# Editing a minibinder against a Streptomycetaceae phospholipase

The binder covered an exposed β-strand on a Streptomycetaceae phospholipase, together with the loop leading into it and side chains from nearby strands. Such a surface offers backbone hydrogen bonds flanked by small hydrophobic patches.

Target sequence: MPRVTTPDHHTQDPHQHEHLPLPVPSHKGSVVLDIGAGNGALVIHANAVDDGLEIHISPAGRDEQRTHAAVRPRHLPDRTLFAAVITPLPAGSYTVWHQHGARHGTTVINDGQVSDYQWT

Starting binder, 64 residues: GRIPLPQAYGYEVEVRAQSNTFFEVIVFDGDEQLKNLIFEFYEPVTQDELLASAERWVREWRAQ

Computed backbone of the complex, before any changes:
């Protein structure tokens, strides 16, 4: 827990000088992706029954060039959502596939943006 | 809303949390959008932890 909510802002006040919030552990392991150099991201929204489902996509007209992600729980403070996230994705049109190989739908990935797609 | 990064050159961010491990962070200089970043953490983080990571990233980016 951060111990102190007081802001740092004062001369000669040891509380404000010493009582900056505890350093947030900025070193928790992360991957940072700079999207916007021709790439975006896709979030495929699903339901709890879909947990673990691998969803495949391919660029329009290139059905053999598949990438995929699994639907996983996404924990928020007040609820759990279920989605597959695919990033980075070159901007362009994509086919989203059913697990039986039929077309589920299409979506467009825009440079520098996160696109939302509804599985259900 | 915009959130200032006080140790990062006056830049501000907007945050869209997709989960407690996955965040879209858009970096602004005034009205100009400079960066669109995806932060993905190996473990859950708070918004304060995210913002510290974003601030460090921006400082490192600008120092180059």
């Amino acid at each position: 827990m951060p111990r102190v909510t007081t802001p740092d802002h004062h001369t000669q006040d040891p509380h404000q000088h010493e009582h900056l919030p505890l350093p947030v552990p900025s070193h928790k392991g992360s991957v940072v992706l700079d999207i916007g150099a021709g790439n975006g991201a896709l979030v495929i929204h699903a339901n709890a029954v879909d947990d673990g489902l691998e969803i495949h996509i391919s660029p329009a007209g290139r059905d053999e060039q598949r990438t995929h992600a699994a639907v996983r729980p996404r924990h928020l403070p007040d609820r759990t959502l279920f989605a597959a996230v695919i990033t980075p994705l070159p901007a362009g049109s994509y086919t989203v596939w059913h697990q039986h190989g039929a077309r589920h739908g299409t979506t467009v990935i825009n440079d520098g943006q996160v696109s939302d797609y509804q599985w259900t | 809303g915009r959130i200032p990064l006080p140790q990062a050159y006056g830049y501000e961010v907007e945050v869209r949390a997709q989960s407690n491990t996955f965040f879209e962070v858009i970096v602004f200089d005034g009205d100009e959008q400079l960066k669109n970043l995806i932060f993905e953490f190996y473990e859950p983080v708070t918004q304060d932890e995210l913002l510290a990571s974003a601030e460090r990233w921006v400082r490192e980016w600008r120092a180059q």

The binder's third strand and the following loop paired with the target backbone from Gly29 to Ile35. Its first two strands reached target Arg74, Val85 and Val114, while its helix met the loop around target Lys28. All structures and binding effects described here were computed, not measured in a laboratory. Each design was made from the best binder so far, called the parent.

## 1. N36T

N36T was predicted to be harmless but brought no gain, so the parent stayed. In this third-strand position, asparagine and threonine both lay against target Ile35 and hydrogen-bonded to the backbones of target Ile35 and Gly112.

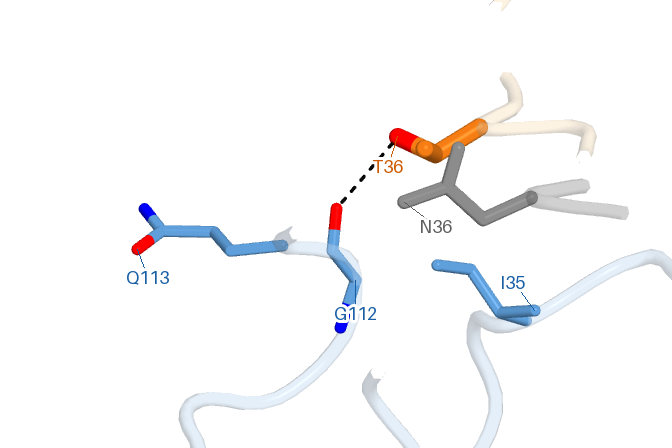
N36T beside target Ile35, Gly112 and Gln113, with the old side chain gray, the new one orange and target residues blue. The close-ups each come from a single predicted structure, whose polar contacts are dashed; the text follows the consensus of the predictions, so the two can differ.

## 2. E24H

With E24H, predicted affinity was higher, and this design became the parent. Both side chains reached from the second strand to target Val114, so the benefit may have come from removing a negative charge beside a hydrophobic group. The design improved despite losing contacts elsewhere, including the salt bridge from binder Arg16 to target Asp116.

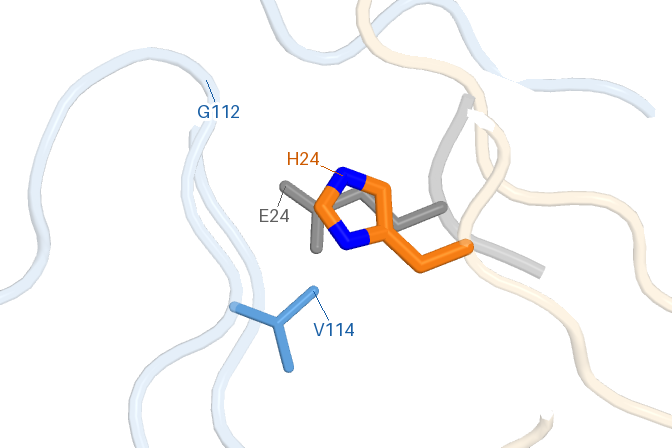
E24H with target Gly112 and Val114.

## 3. N36T

On the parent carrying His24, N36T made the design far less likely to bind, by the model, and was dropped. Binder Asn36 had hydrogen-bonded to target Ile35 and Gly112, but the edited binder could not be placed reliably. The contacts did not explain why a previously neutral edit now cost so much.

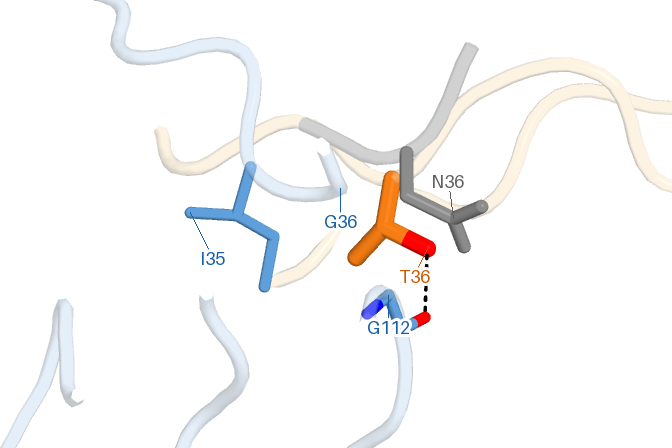
N36T near target Ile35, Gly36 and Gly112.

## 4. F39L and F41Y

The third-strand edits F39L and F41Y gave a poorer predicted binder and were not kept. Binder Leu39 still touched target Val32, and binder Tyr41 reached target Ser26 as well as Ser30. The binder shifted and gained hydrogen bonds elsewhere, a reminder that added contacts need not mean a better fit. Neither edit could be blamed individually.

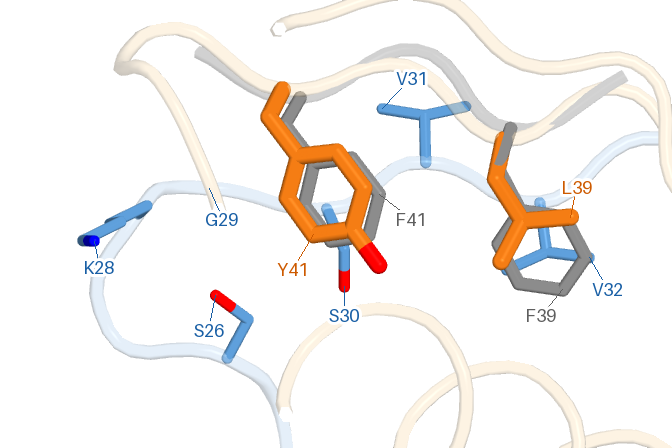
F39L and F41Y near target Ser26, Ser30 and Val32, with the old binder laid onto the new pose.

## 5. S19A and N36T

S19A with N36T was predicted to be very harmful, leaving the parent unchanged. Binder Ser19 had rested against target Arg74, and binder Asn36 against target Gly112, but no dependable arrangement emerged for the new design. Removing the serine hydroxyl evidently did not rescue N36T.

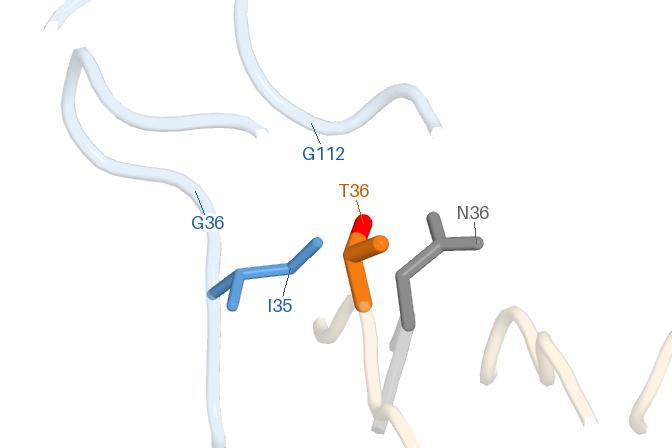
The N36T edit beside target Ile35, Gly36 and Gly112.

## 6. A17R, Q18I, S19A and N36T

The design combining A17R, Q18I, S19A and N36T was predicted to bind far more tightly, and all four edits were carried forward. In the binder's first strand, Ala17 and Gln18 had only grazed the target. Now Arg17 lay against target Leu76 and Pro77, and Ile18 against target Val43 and Val114. Binder Ala19 still met target Arg74, binder Thr36 kept the backbone pairing with target Ile35, and binder Arg16 regained its salt bridge.

Only A17R and Q18I separated this design from design 5, so that pair made the difference between them. Arginine's long aliphatic stem and isoleucine's branched hydrocarbon probably suited these nonpolar patches.

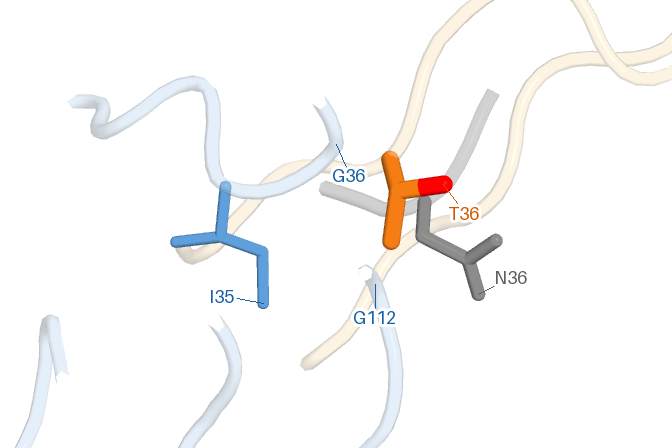
N36T, one of the four edits, with target Ile35, Gly36 and Gly112.

## 7. E49L and S53D

Predicted affinity was much lower after the helix edits E49L and S53D, which were discarded. Binder Glu49 had formed a salt bridge with target Lys28 and a hydrogen bond with target Ser26. Leucine can make neither with its side chain and found no lasting contact, while binder Asp53 only brushed target His27 and Ser30. The binder also shifted, losing the backbone bond from its Tyr42 to target Gly29.

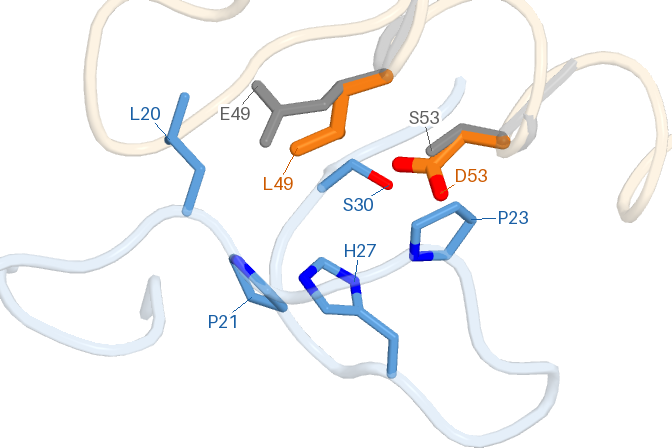
E49L and S53D with target Pro23, His27 and Ser30, the old binder laid onto the new pose.

## 8. L34I and E40M

Together, L34I and E40M were predicted to be helpful and entered the parent. Binder position 34 made no consistent target contact with either residue. Binder Met40 kept glutamate's backbone bond to target Val31 and added packing against target Val31 and Leu33. Covering these hydrophobic residues was the likelier source of the gain, although E40M was not tested alone.

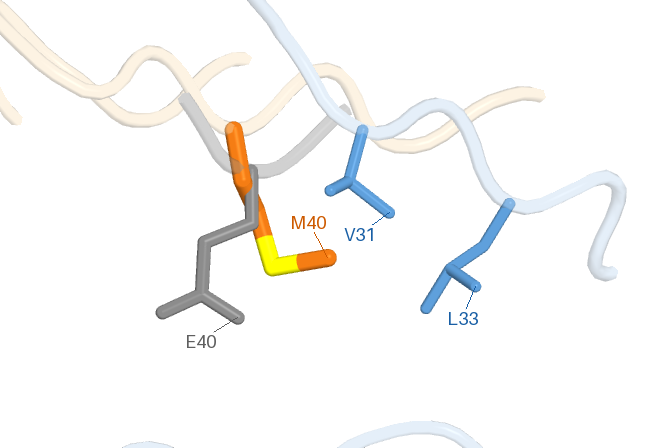
E40M beside target Val31 and Leu33.

## 9. Q7A, F22M, F39Y and F41Y

Q7A, F22M, F39Y and F41Y produced a far poorer predicted binder, and none was retained. Binder Gln7 had made no regular target contact, whereas binder Phe22 had touched target Val85 and Thr87, and binder Phe39 and Phe41 had met target Val32 and Ser30, respectively. With no trustworthy placement for the new design, the cause remained unclear.

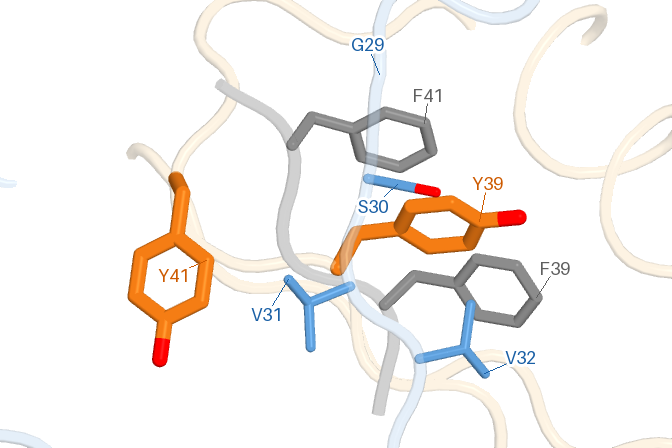
F39Y and F41Y along target Gly29 to Val32, with the variant laid onto the parent's pose.

## 10. L37F and F41H

L37F with F41H was predicted to be strongly harmful, so the parent stood. Binder Leu37 had nestled against target Val32 and Asp34, and binder Phe41 against target Ser30. The new design had no well-defined position on the target. Extra bulk at binder position 37 or greater polarity at 41 could have disturbed the strand pairing.

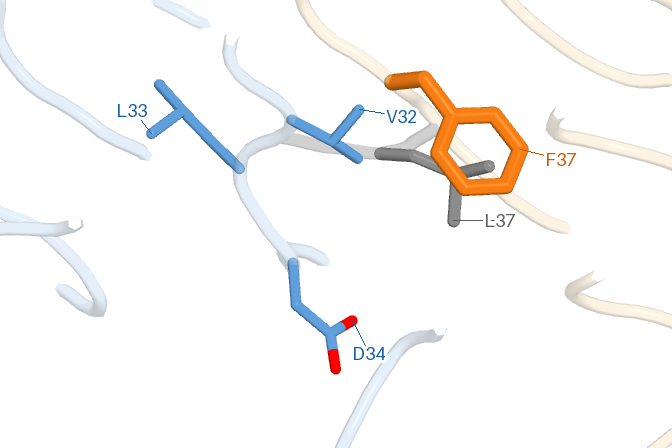
L37F with target Val32, Leu33 and Asp34.

## 11. F41Q

F41Q alone left the design much less likely to bind, by the model, and was rejected. Replacing the ring that had covered target Ser30 with a flexible polar side chain left no convincing complex. A nonpolar ring may support this end of the binder's strand, an inference consistent with the designs containing tyrosine or histidine there.

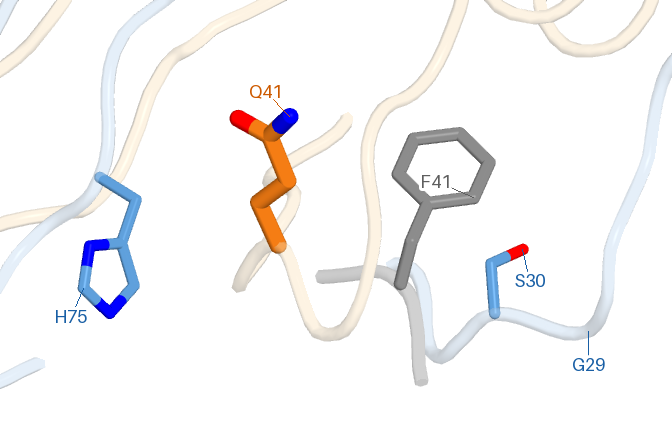
F41Q near target Gly29, Ser30 and His75, with the variant laid onto the parent's pose.

## 12. F22L

F22L yielded a better predicted binder, which became the parent. On the second strand, leucine kept phenylalanine's contact with target Val85 but gave up the one with target Thr87. A smaller hydrophobic side chain may have fitted more comfortably, though the contacts alone did not explain the gain.

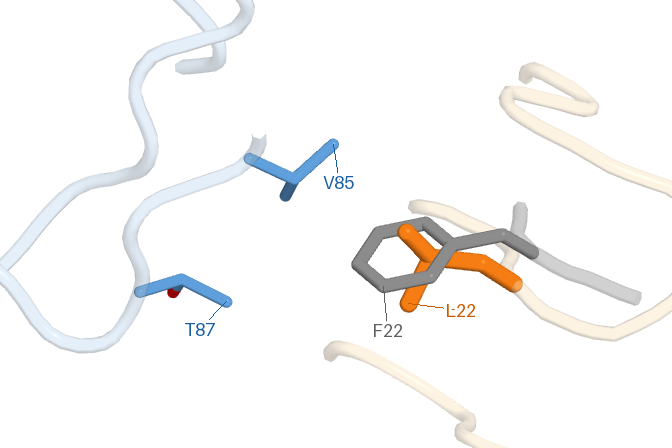
F22L beside target Val85 and Thr87.

## 13. E49D

With E49D, the design was predicted to bind more weakly, and glutamate stayed. Aspartate carries the same charge but is one methylene shorter, and it only skimmed the target loop. The salt bridge to target Lys28 and hydrogen bond to target Ser26 disappeared, as did the bond from binder Pro44's backbone to that lysine. Charge apparently needed sufficient reach here.

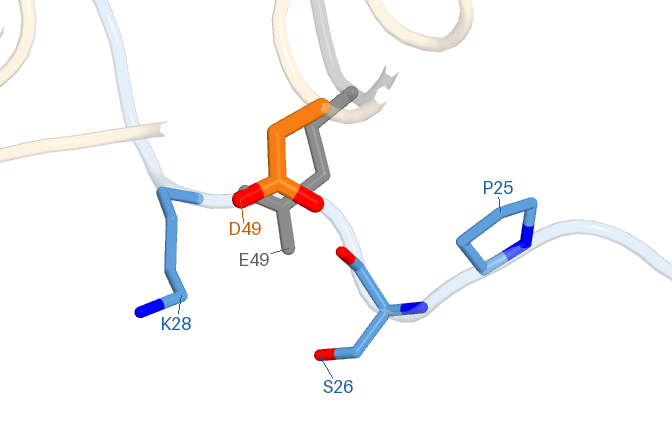
E49D with target Pro25, Ser26 and Lys28.

## 14. R17A, L22R, E32R and T36N

R17A, L22R, E32R and T36N lowered predicted affinity sharply and were set aside. Binder Ala17 lost arginine's packing with target Leu76 and Pro77. Binder Arg22 met target Val114 instead of Val85 and formed a salt bridge with target Asp116, which binder Arg16 lost. Binder Asn36 paired with target Ile35 and Gly36, while binder position 32 remained without a stable contact.

The binder shifted, and its Ile18 and Ala19 parted from target Val114 and Arg74. Losing these first-strand contacts plausibly outweighed the new ones.

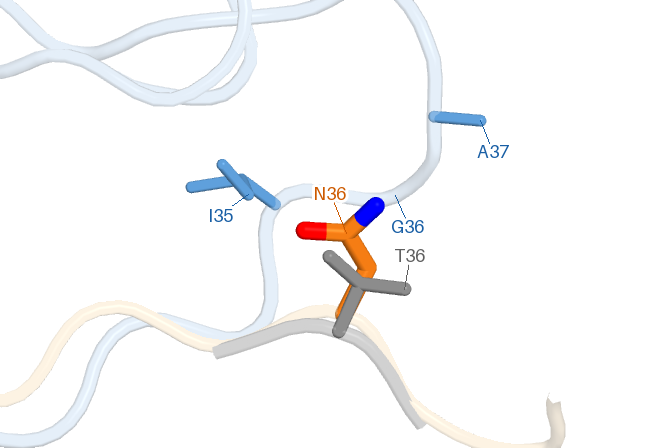
T36N near target Ile35, Gly36 and Ala37, with the old binder laid onto the new pose.

## 15. T36M and P44E

The model judged T36M with P44E very harmful, and the parent was retained. Binder Thr36 had sat against target Ile35 and Gly112, and the backbone of binder Pro44 had hydrogen-bonded to target Lys28. The new design's placement was too uncertain to interpret. Methionine's length or the loss of proline's rigidity may have contributed.

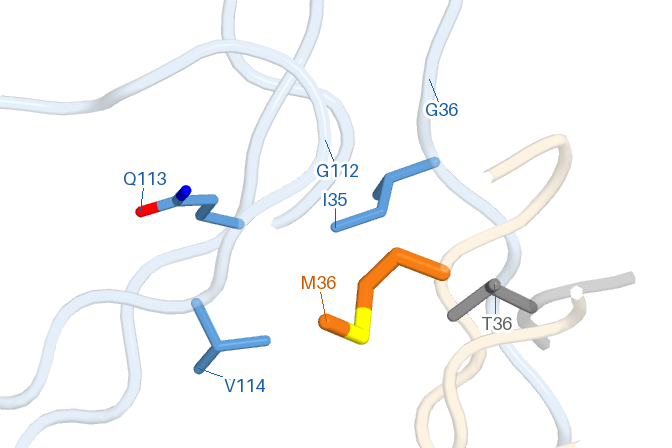
T36M with target Ile35, Gly112 and Val114.

## 16. Y9F, R17K, I38L and Y42G

Carrying Y9F, R17K, I38L and Y42G, the design was predicted to bind far more weakly and was not adopted. Binder position 9 had no persistent target contact before or after. Binder Lys17 kept target Leu76 but lost Pro77, and binder Leu38 packed against target Thr87 instead of Leu33 and Ile35. Binder Gly42 lost tyrosine's packing over target Gly29 and Ser30. The backbone bonds at binder positions 38 and 42 survived, suggesting that strand pairing alone was insufficient.

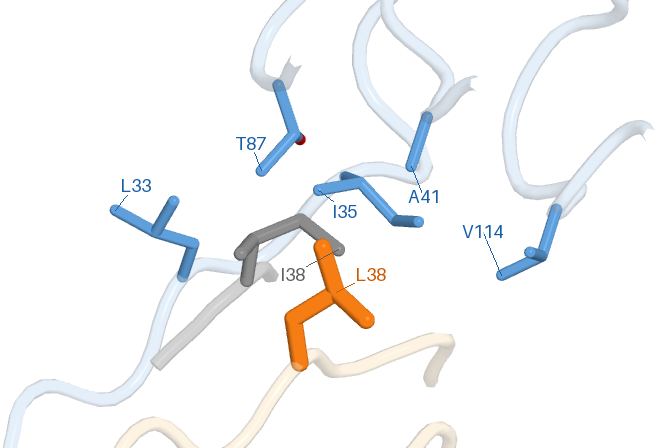
I38L among target Leu33, Ile35 and Thr87.

## What the predictions favored

Design 12 was the best overall, a far better predicted binder than the start, with a confidently modelled interface. It carried A17R, Q18I, S19A, F22L, E24H, L34I, N36T and E40M.

Final binder: GRIPLPQAYGYEVEVRRIANTLFHVIVFDGDEQIKTLIFMFYEPVTQDELLASAERWVREWRAQ

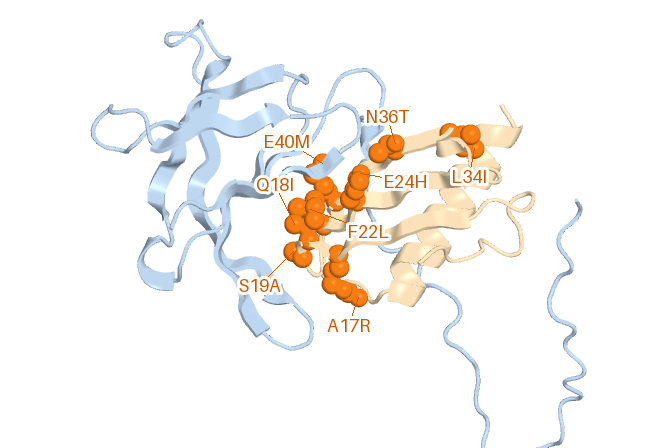
The final complex, with the target pale blue, the binder pale orange and side chains that differ from the start as orange spheres.

The predictions favored backbone pairing along target Gly29 to Ile35, supported by hydrophobic and aromatic side chains: binder Leu37, Ile38, Phe39, Met40, Phe41 and Tyr42. Beside this strand, they favored binder Arg17 and Ile18 over the nonpolar patches at target Leu76, Pro77 and Val114. Leucine was preferred to phenylalanine at binder position 22, and histidine to glutamate at 24. On the helix, binder Glu49 supplied an acidic group long enough to reach target Lys28.

They disfavored more polar residues at binder position 41, a shorter or uncharged residue at 49, and combinations that stripped packing from 17, 38 and 42, although only F41Q and E49D among these were tested singly. Binder Thr36 depended on its background: alongside His24, it was favored only once Arg17 and Ile18 were also present.